Mutating a minibinder against a BrnT family toxin

A loop asparagine, set among lysines and arginines, marks this binding site on the target, a bacterial BrnT family toxin. The binder is a 90-residue minibinder that presents four strands and a loop to it. All structures and outcomes here are computed rather than measured, so real binding may differ.

Target sequence: MWDWDEPKRQATLLLRGLDFAMVERLDLDLAEVSLDDRKDYGEVRLQARGLIDGRLYVIAFTQRGENLRLISLRKANKREQVLWENR

Starting binder sequence: MLYEELKEAFEAKKGSIFFPMTRKDGSTLNIEIDVEVVGDKVNVQFFAYEPGANFPMAEGIFSGNLKEASQEDLVKEAFESANAFMESLQ

Co-folded model of the target and the binder:
């Protein structure tokens, strides 16, 4: 199950036009998941590239017990789209 | 130049712009700027990558609405936002 910080959800909706709730429609079977080790976050952070309603998105998240905590959601950029197409 | 590339991307309602930048310490980042205009909504995403990286080290956004400002004004604001994004990476 997904949860998130509600203020972060509202900010993302305002700034990007994307609702965190969309993540419930992410195609997890096709998603490419990797460890986000760019810095020490004090917790394990993951990134995933996957389709939501046929469009490629990128999320950052962490596992918290039985839940997944969504940290960020954005549209994939051109570089990421090309990598996806070439997988 | 970046301004003209942004203007062209706005006119086309979609475009991706790629160029390197050199930071004060001499290191290089690869910049990607993606423009999308859907109806009246303008979304511009900024990304910076270290060479060879699979993930951006920094991201930014600019959003605008053609009901509230002219396309030329939004291009100028996007350009200023892109410059602020890059300045923050120095």

That asparagine is target N77, met at the start by binder E32, D34, F47 and Y49. Binder E32, E36 and E59 form salt bridges with basic target residues, while binder I61 and S63 reach the target helix bearing L15 and R16. Each mutant is made from the running best, initially the starting binder.

1. Under F55M, predicted affinity for the target goes up sharply. In the binder's loop, phenylalanine rests against target Q47 alone, whereas methionine also reaches D36 and R38. A flexible side chain probably follows this surface better than a rigid ring. F55M is carried forward.

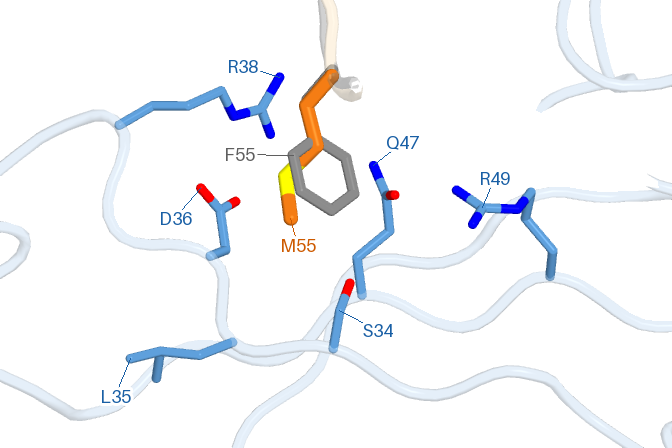
F55M, with the old side chain in gray, the new one in orange, and target residues including D36, R38 and Q47 in blue. The close-ups each come from a single predicted structure, whose polar contacts are dashed; the description keeps to bonds found in a majority of the models.

2. The binder is altered by P56Y, and its modelled grip on the target is loosened. The loop proline hydrogen-bonds to target R38 through its backbone. Tyrosine also bonds to R38 and lies against both R38 and R74, while binder E59 loses its packing against R74. The ring may be too bulky beside these arginines. P56 stays.

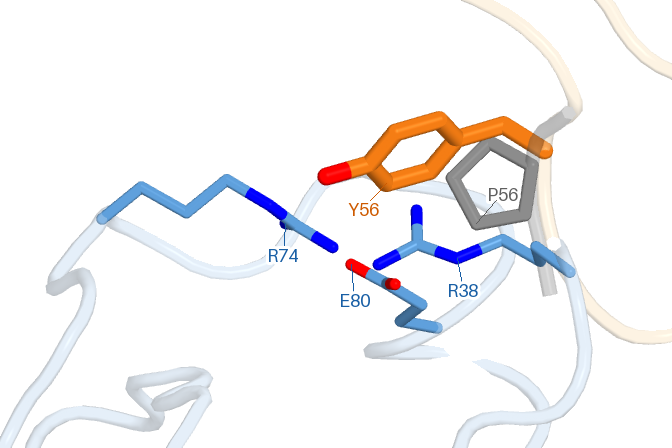
P56Y beside target R38, R74 and E80.

3. On this prediction, D34L+I61V would make binding much weaker. Binder D34, on strand 2, touches target N77, and I61, on strand 4, touches target L15 and R16. The mutant has no reliable placement on the target, and the cost of removing a charge cannot be separated from that of trimming a hydrophobic side chain. Neither mutation is kept.

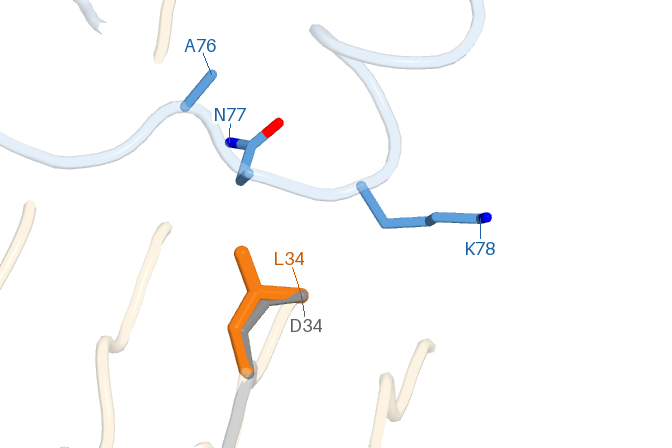
D34L near target A76, N77 and K78, with the mutant laid onto the earlier pose.

4. The Q45R change is expected to hurt binding badly. On strand 3, glutamine hydrogen-bonds to target R16 and the backbone of K75, linking separate parts of the site. With arginine, the bound arrangement becomes uncertain. A longer, positive side chain plausibly fits poorly between these basic residues. Q45 stays.

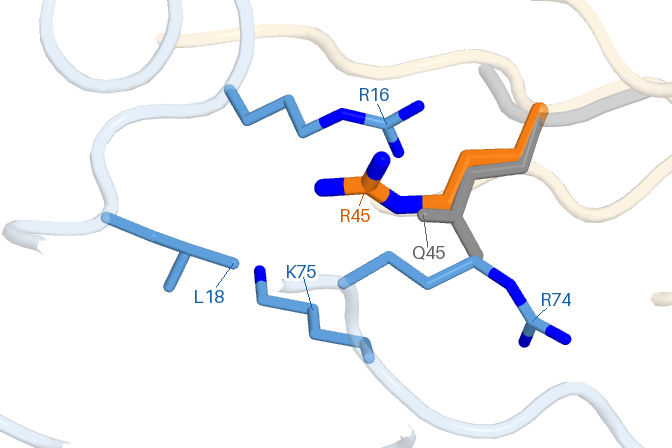
Q45R overlaid on the earlier pose, near target R16, R74 and K75.

5. With P56Q on the binder, computed affinity roughly matches that of the running best. Glutamine keeps the backbone hydrogen bond to target R38 and adds a bond to R74. Binder E59 again loses its packing against R74, so the gain and loss may cancel. Proline seems replaceable, but the running best is unchanged.

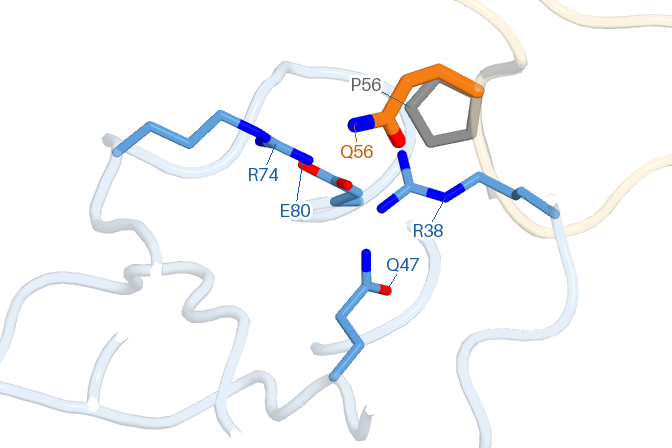
P56Q with target R38, Q47, R74 and E80.

6. The K41R mutant is predicted to bind the target more avidly than the running best. Lysine on strand 3 makes no lasting target contact. Arginine hydrogen-bonds to the backbone of target L14 and lies against G17, although binder I61 loses touch with target L15. The charge is unchanged, so the benefit likely comes from the guanidinium group's reach and bonding at the end of the target helix. K41R is carried forward.

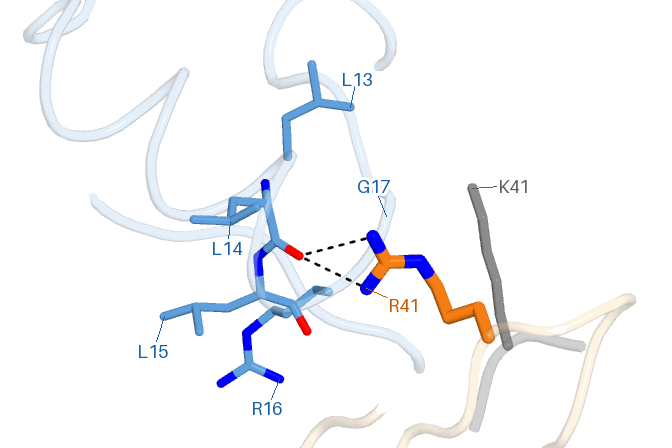
K41R beside target L13 through G17.

7. Under R41N, predicted affinity goes down. Arginine's contacts with target L14 and G17 disappear, and asparagine, apparently too short, finds no steady partner. Binder I61 regains target L15, but binder N43 loses its hydrogen bond to the L15 backbone. R41 stays.

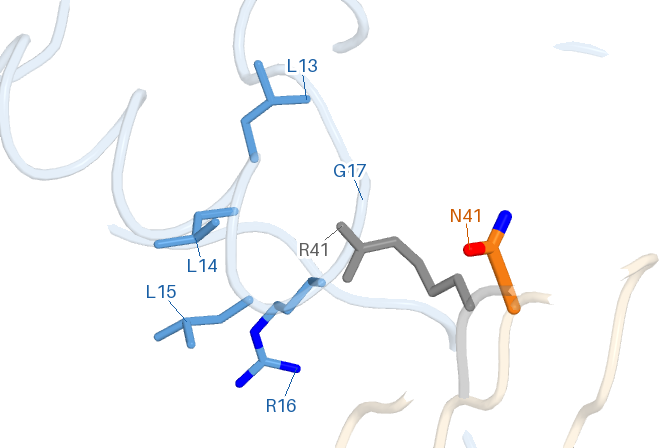
R41N beside target L13 through G17.

8. The binder is altered by N43K+I61A, and its modelled grip is greatly loosened. Beforehand, N43 on strand 3 bonds to the backbone of target L15, and I61 leans on target R16. The mutant's contacts cannot be read with confidence. Lysine might repel R16 and alanine might leave a gap, but neither effect is isolated. Both mutations are dropped.

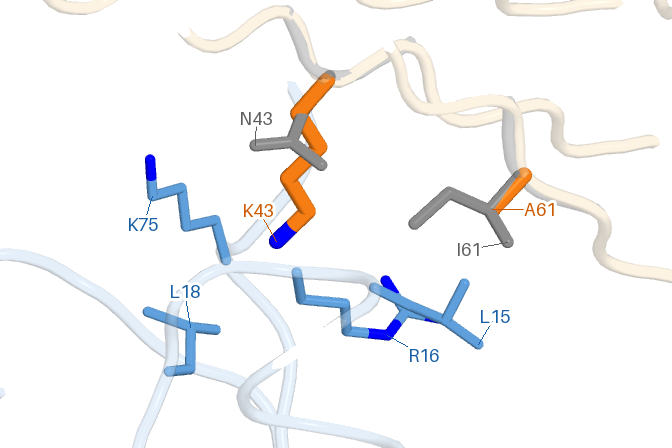
N43K+I61A laid onto the earlier pose, near target L15, R16 and K75.

9. On this prediction, E36Q+I61M would make binding far weaker. Binder E36, on strand 2, forms salt bridges with target R55 and K75, while I61 sits against target R16. No dependable complex emerges for the mutant. Neutral glutamine cannot form those bridges, a plausible cause, though methionine may contribute. The running best stands.

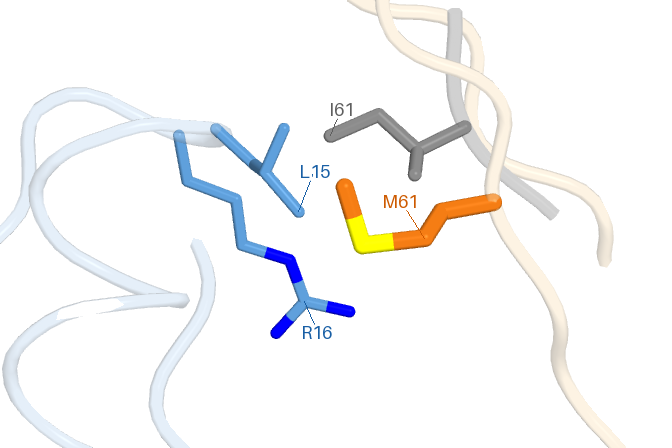
I61M next to target L15 and R16.

10. The M55I change hurts predicted binding. Methionine touches target D36, R38 and Q47, but isoleucine retains only R38. Elsewhere, binder E59 gains a salt bridge to R38 and binder E32 loses its packing against target K78. Together with the phenylalanine result, this suggests that reach and flexibility matter more here than hydrophobicity alone. M55 stays.

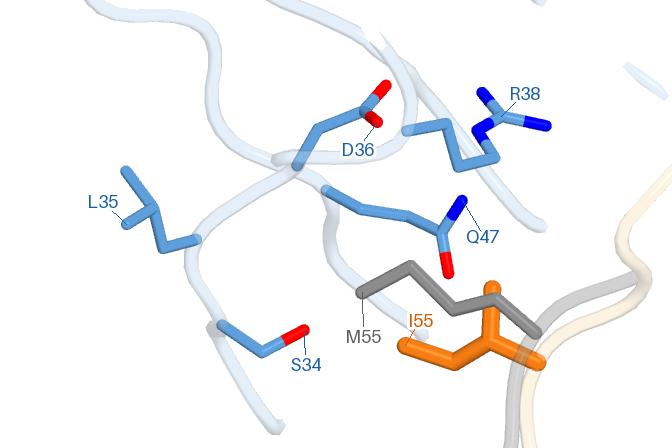
M55I facing target D36, R38 and Q47.

11. With N43V+A53R on the binder, computed affinity rises relative to the running best. Position 43 trades its hydrogen bond to the target L15 backbone for packing against R16. Loop position 53 keeps its backbone bond to target R79, with no new side-chain contact. Binder N54 now bonds to R79 and touches target L83, and binder E59 gains a salt bridge to target R38 while losing its packing against R74. Either mutation could be responsible, and both are carried forward.

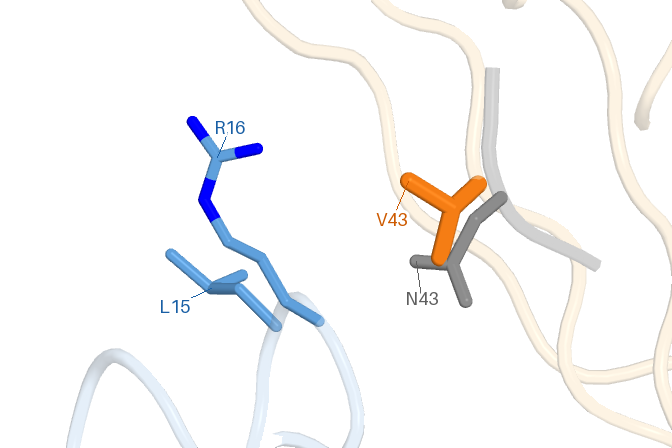
N43V next to target L15 and R16.

12. The I61D mutant is expected to bind less avidly than the running best. Aspartate replaces isoleucine's packing against target R16 with a salt bridge, and binder R41 now touches R16 too. However, binder Q45 loses its hydrogen bonds to R16 and the target K75 backbone, and binder S16 leaves target K78. The new ion pair seems not to repay the disruption around it. I61 stays.

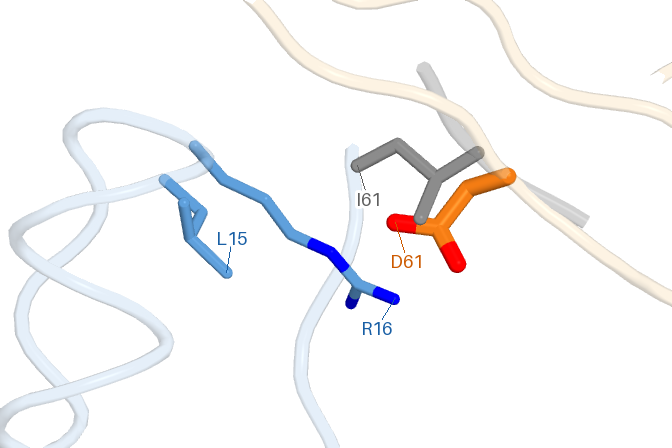
I61D next to target L15 and R16.

13. Under D34Q, predicted affinity falls steeply. Glutamine still touches target N77 and adds a hydrogen bond to the K78 backbone. Binder E32 gains a bond to N77, binder K14 no longer sits near the like-charged target R55, and binder N54 loses its bond to target R79. These contacts do not explain so large a fall, though aspartate's charge may matter beside this basic stretch. D34 stays.

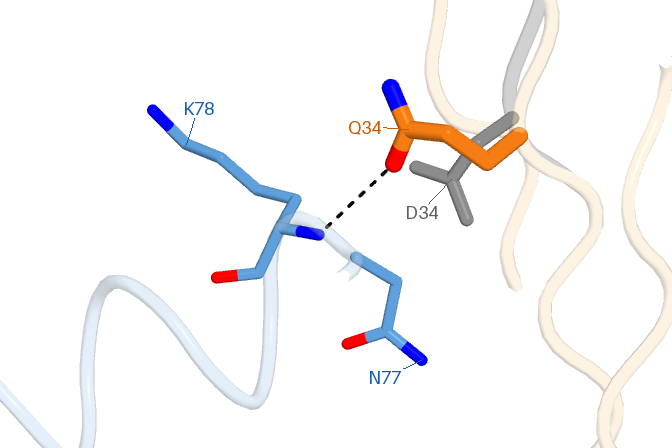
D34Q beside target N77 and K78.

14. The binder is altered by R41I+I61R, and its modelled grip slackens severely. In the running best, R41 lies against target G17 and I61 against target R16. The mutant settles into no trustworthy position. Shorter reach at 41 and repulsion between the new arginine and R16 are both possible causes. Neither mutation is kept.

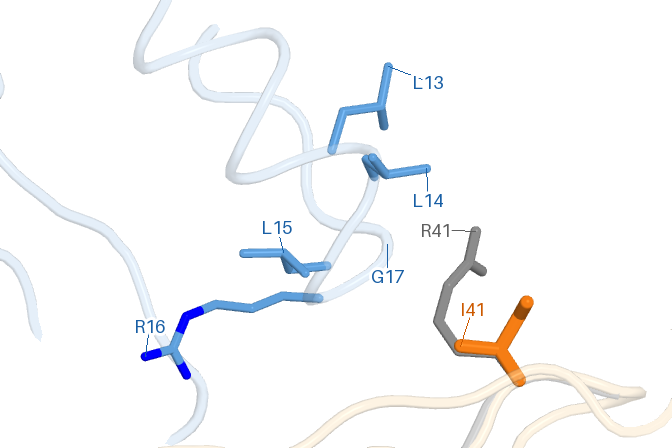
R41I overlaid on the earlier pose, beside target L13 through G17.

15. On this prediction, D34S+Y49I would make binding much weaker. Binder D34 touches target N77, while Y49, on strand 3, hydrogen-bonds to N77 and rests against R79. How the mutant meets the target is unresolved. It removes a negative charge and an aromatic ring around the same asparagine, and either loss could matter. Both mutations are dropped.

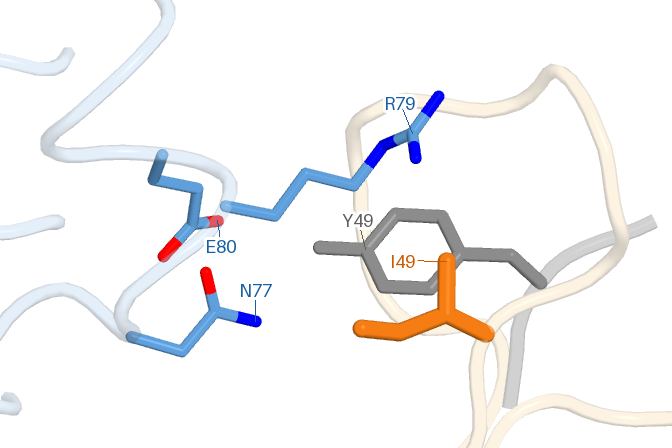
Y49I with target N77, R79 and E80.

16. The D34T change is expected to hurt binding greatly. Threonine only grazes target N77, where aspartate sits closely. As with glutamine, binder E32 gains a bond to N77, binder K14 parts from target R55, and binder N54 loses its bond to target R79. Binder S16 also loses target K78. Longer and shorter neutral replacements both fare badly, which points to the charge. D34 stays.

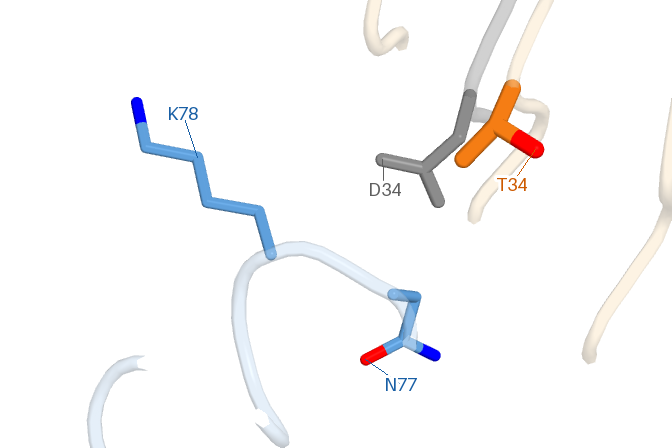
D34T beside target N77 and K78.

17. With P56R on the binder, computed affinity drops far below that of the running best. Proline's backbone bonds to target R38, whereas the mutant yields no clear binding geometry. Since glutamine is tolerated and tyrosine costs less, arginine probably adds repulsion from target R38 and R74 to a problem of bulk. P56 stays.

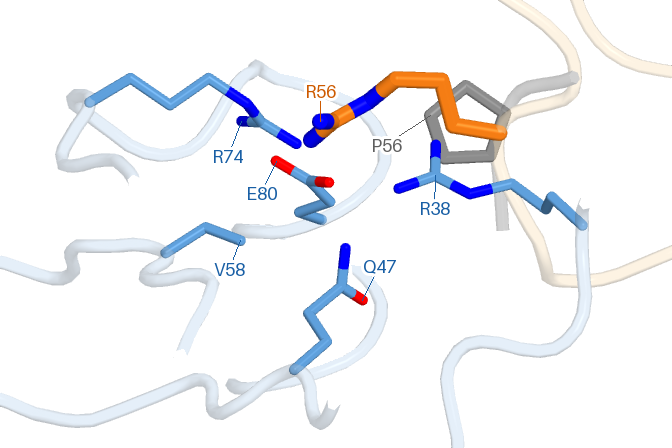
P56R laid onto the earlier pose, near target R38, R74 and E80.

18. The Y49F mutant is predicted to bind less avidly than the running best. The ring still rests against target R79, but without the hydroxyl its hydrogen bond to N77 is gone. Binder E32 rearranges, gaining a bond to N77 and both packing and a salt bridge with R79, while losing its packing against N77 and its bond to the target K78 backbone. The hydroxyl appears to help organize this patch. Y49 stays.

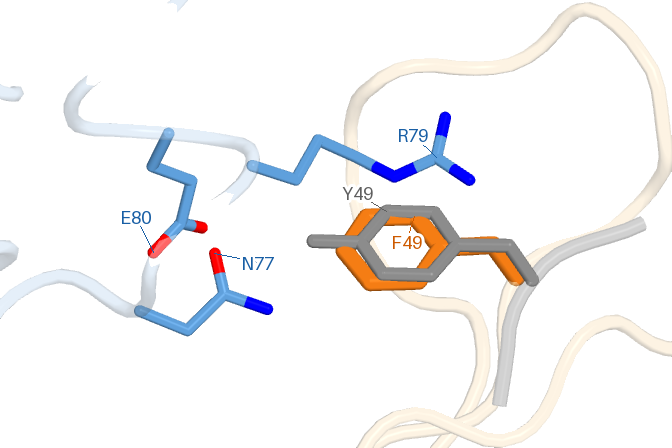
Y49F with target N77, R79 and E80.

The best design overall is mutant 11, which carries K41R+N43V+A53R+F55M and is predicted to bind far more strongly than the starting binder, with a confidently modelled interface.

Final binder sequence: MLYEELKEAFEAKKGSIFFPMTRKDGSTLNIEIDVEVVGDRVVVQFFAYEPGRNMPMAEGIFSGNLKEASQEDLVKEAFESANAFMESLQ

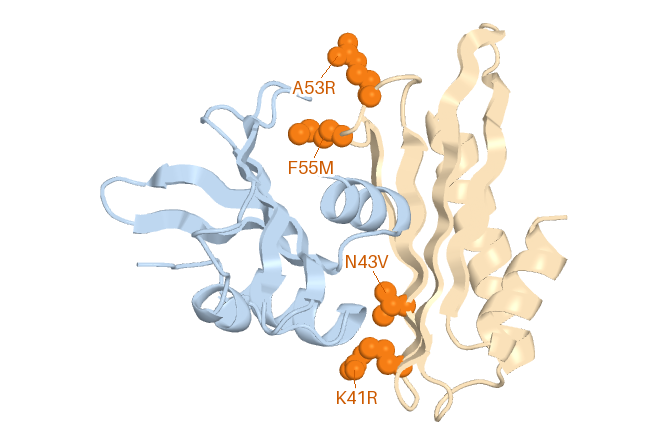
The final complex, with the target in pale blue, the binder in pale orange, and side chains that differ from the start as orange spheres.

Against this basic site, the predictions favor a binder that keeps its acids and its hydrogen bonds around target N77. That means aspartate at 34, tyrosine with its hydroxyl at 49, and glutamine at 45 to link target R16 with the K75 backbone. Glutamate at 36 pairs with target R55 and K75 and is probably worth keeping, although it is changed only alongside another mutation. Binder E32, F47 and E59 also carry the interface but are untested.

Toward the edges, the predictions favor long, flexible side chains: methionine at 55 across target D36, R38 and Q47, and arginine at 41 near target G17. Isoleucine at 61 suits target R16, valine at 43 and arginine at 53 are supported only as a pair, and position 56 accepts proline or glutamine. The predictions disfavor arginine at 45 or 56, tyrosine at 56, neutral replacements at 34, and a new salt bridge at 61 that comes at the expense of neighboring hydrogen bonds.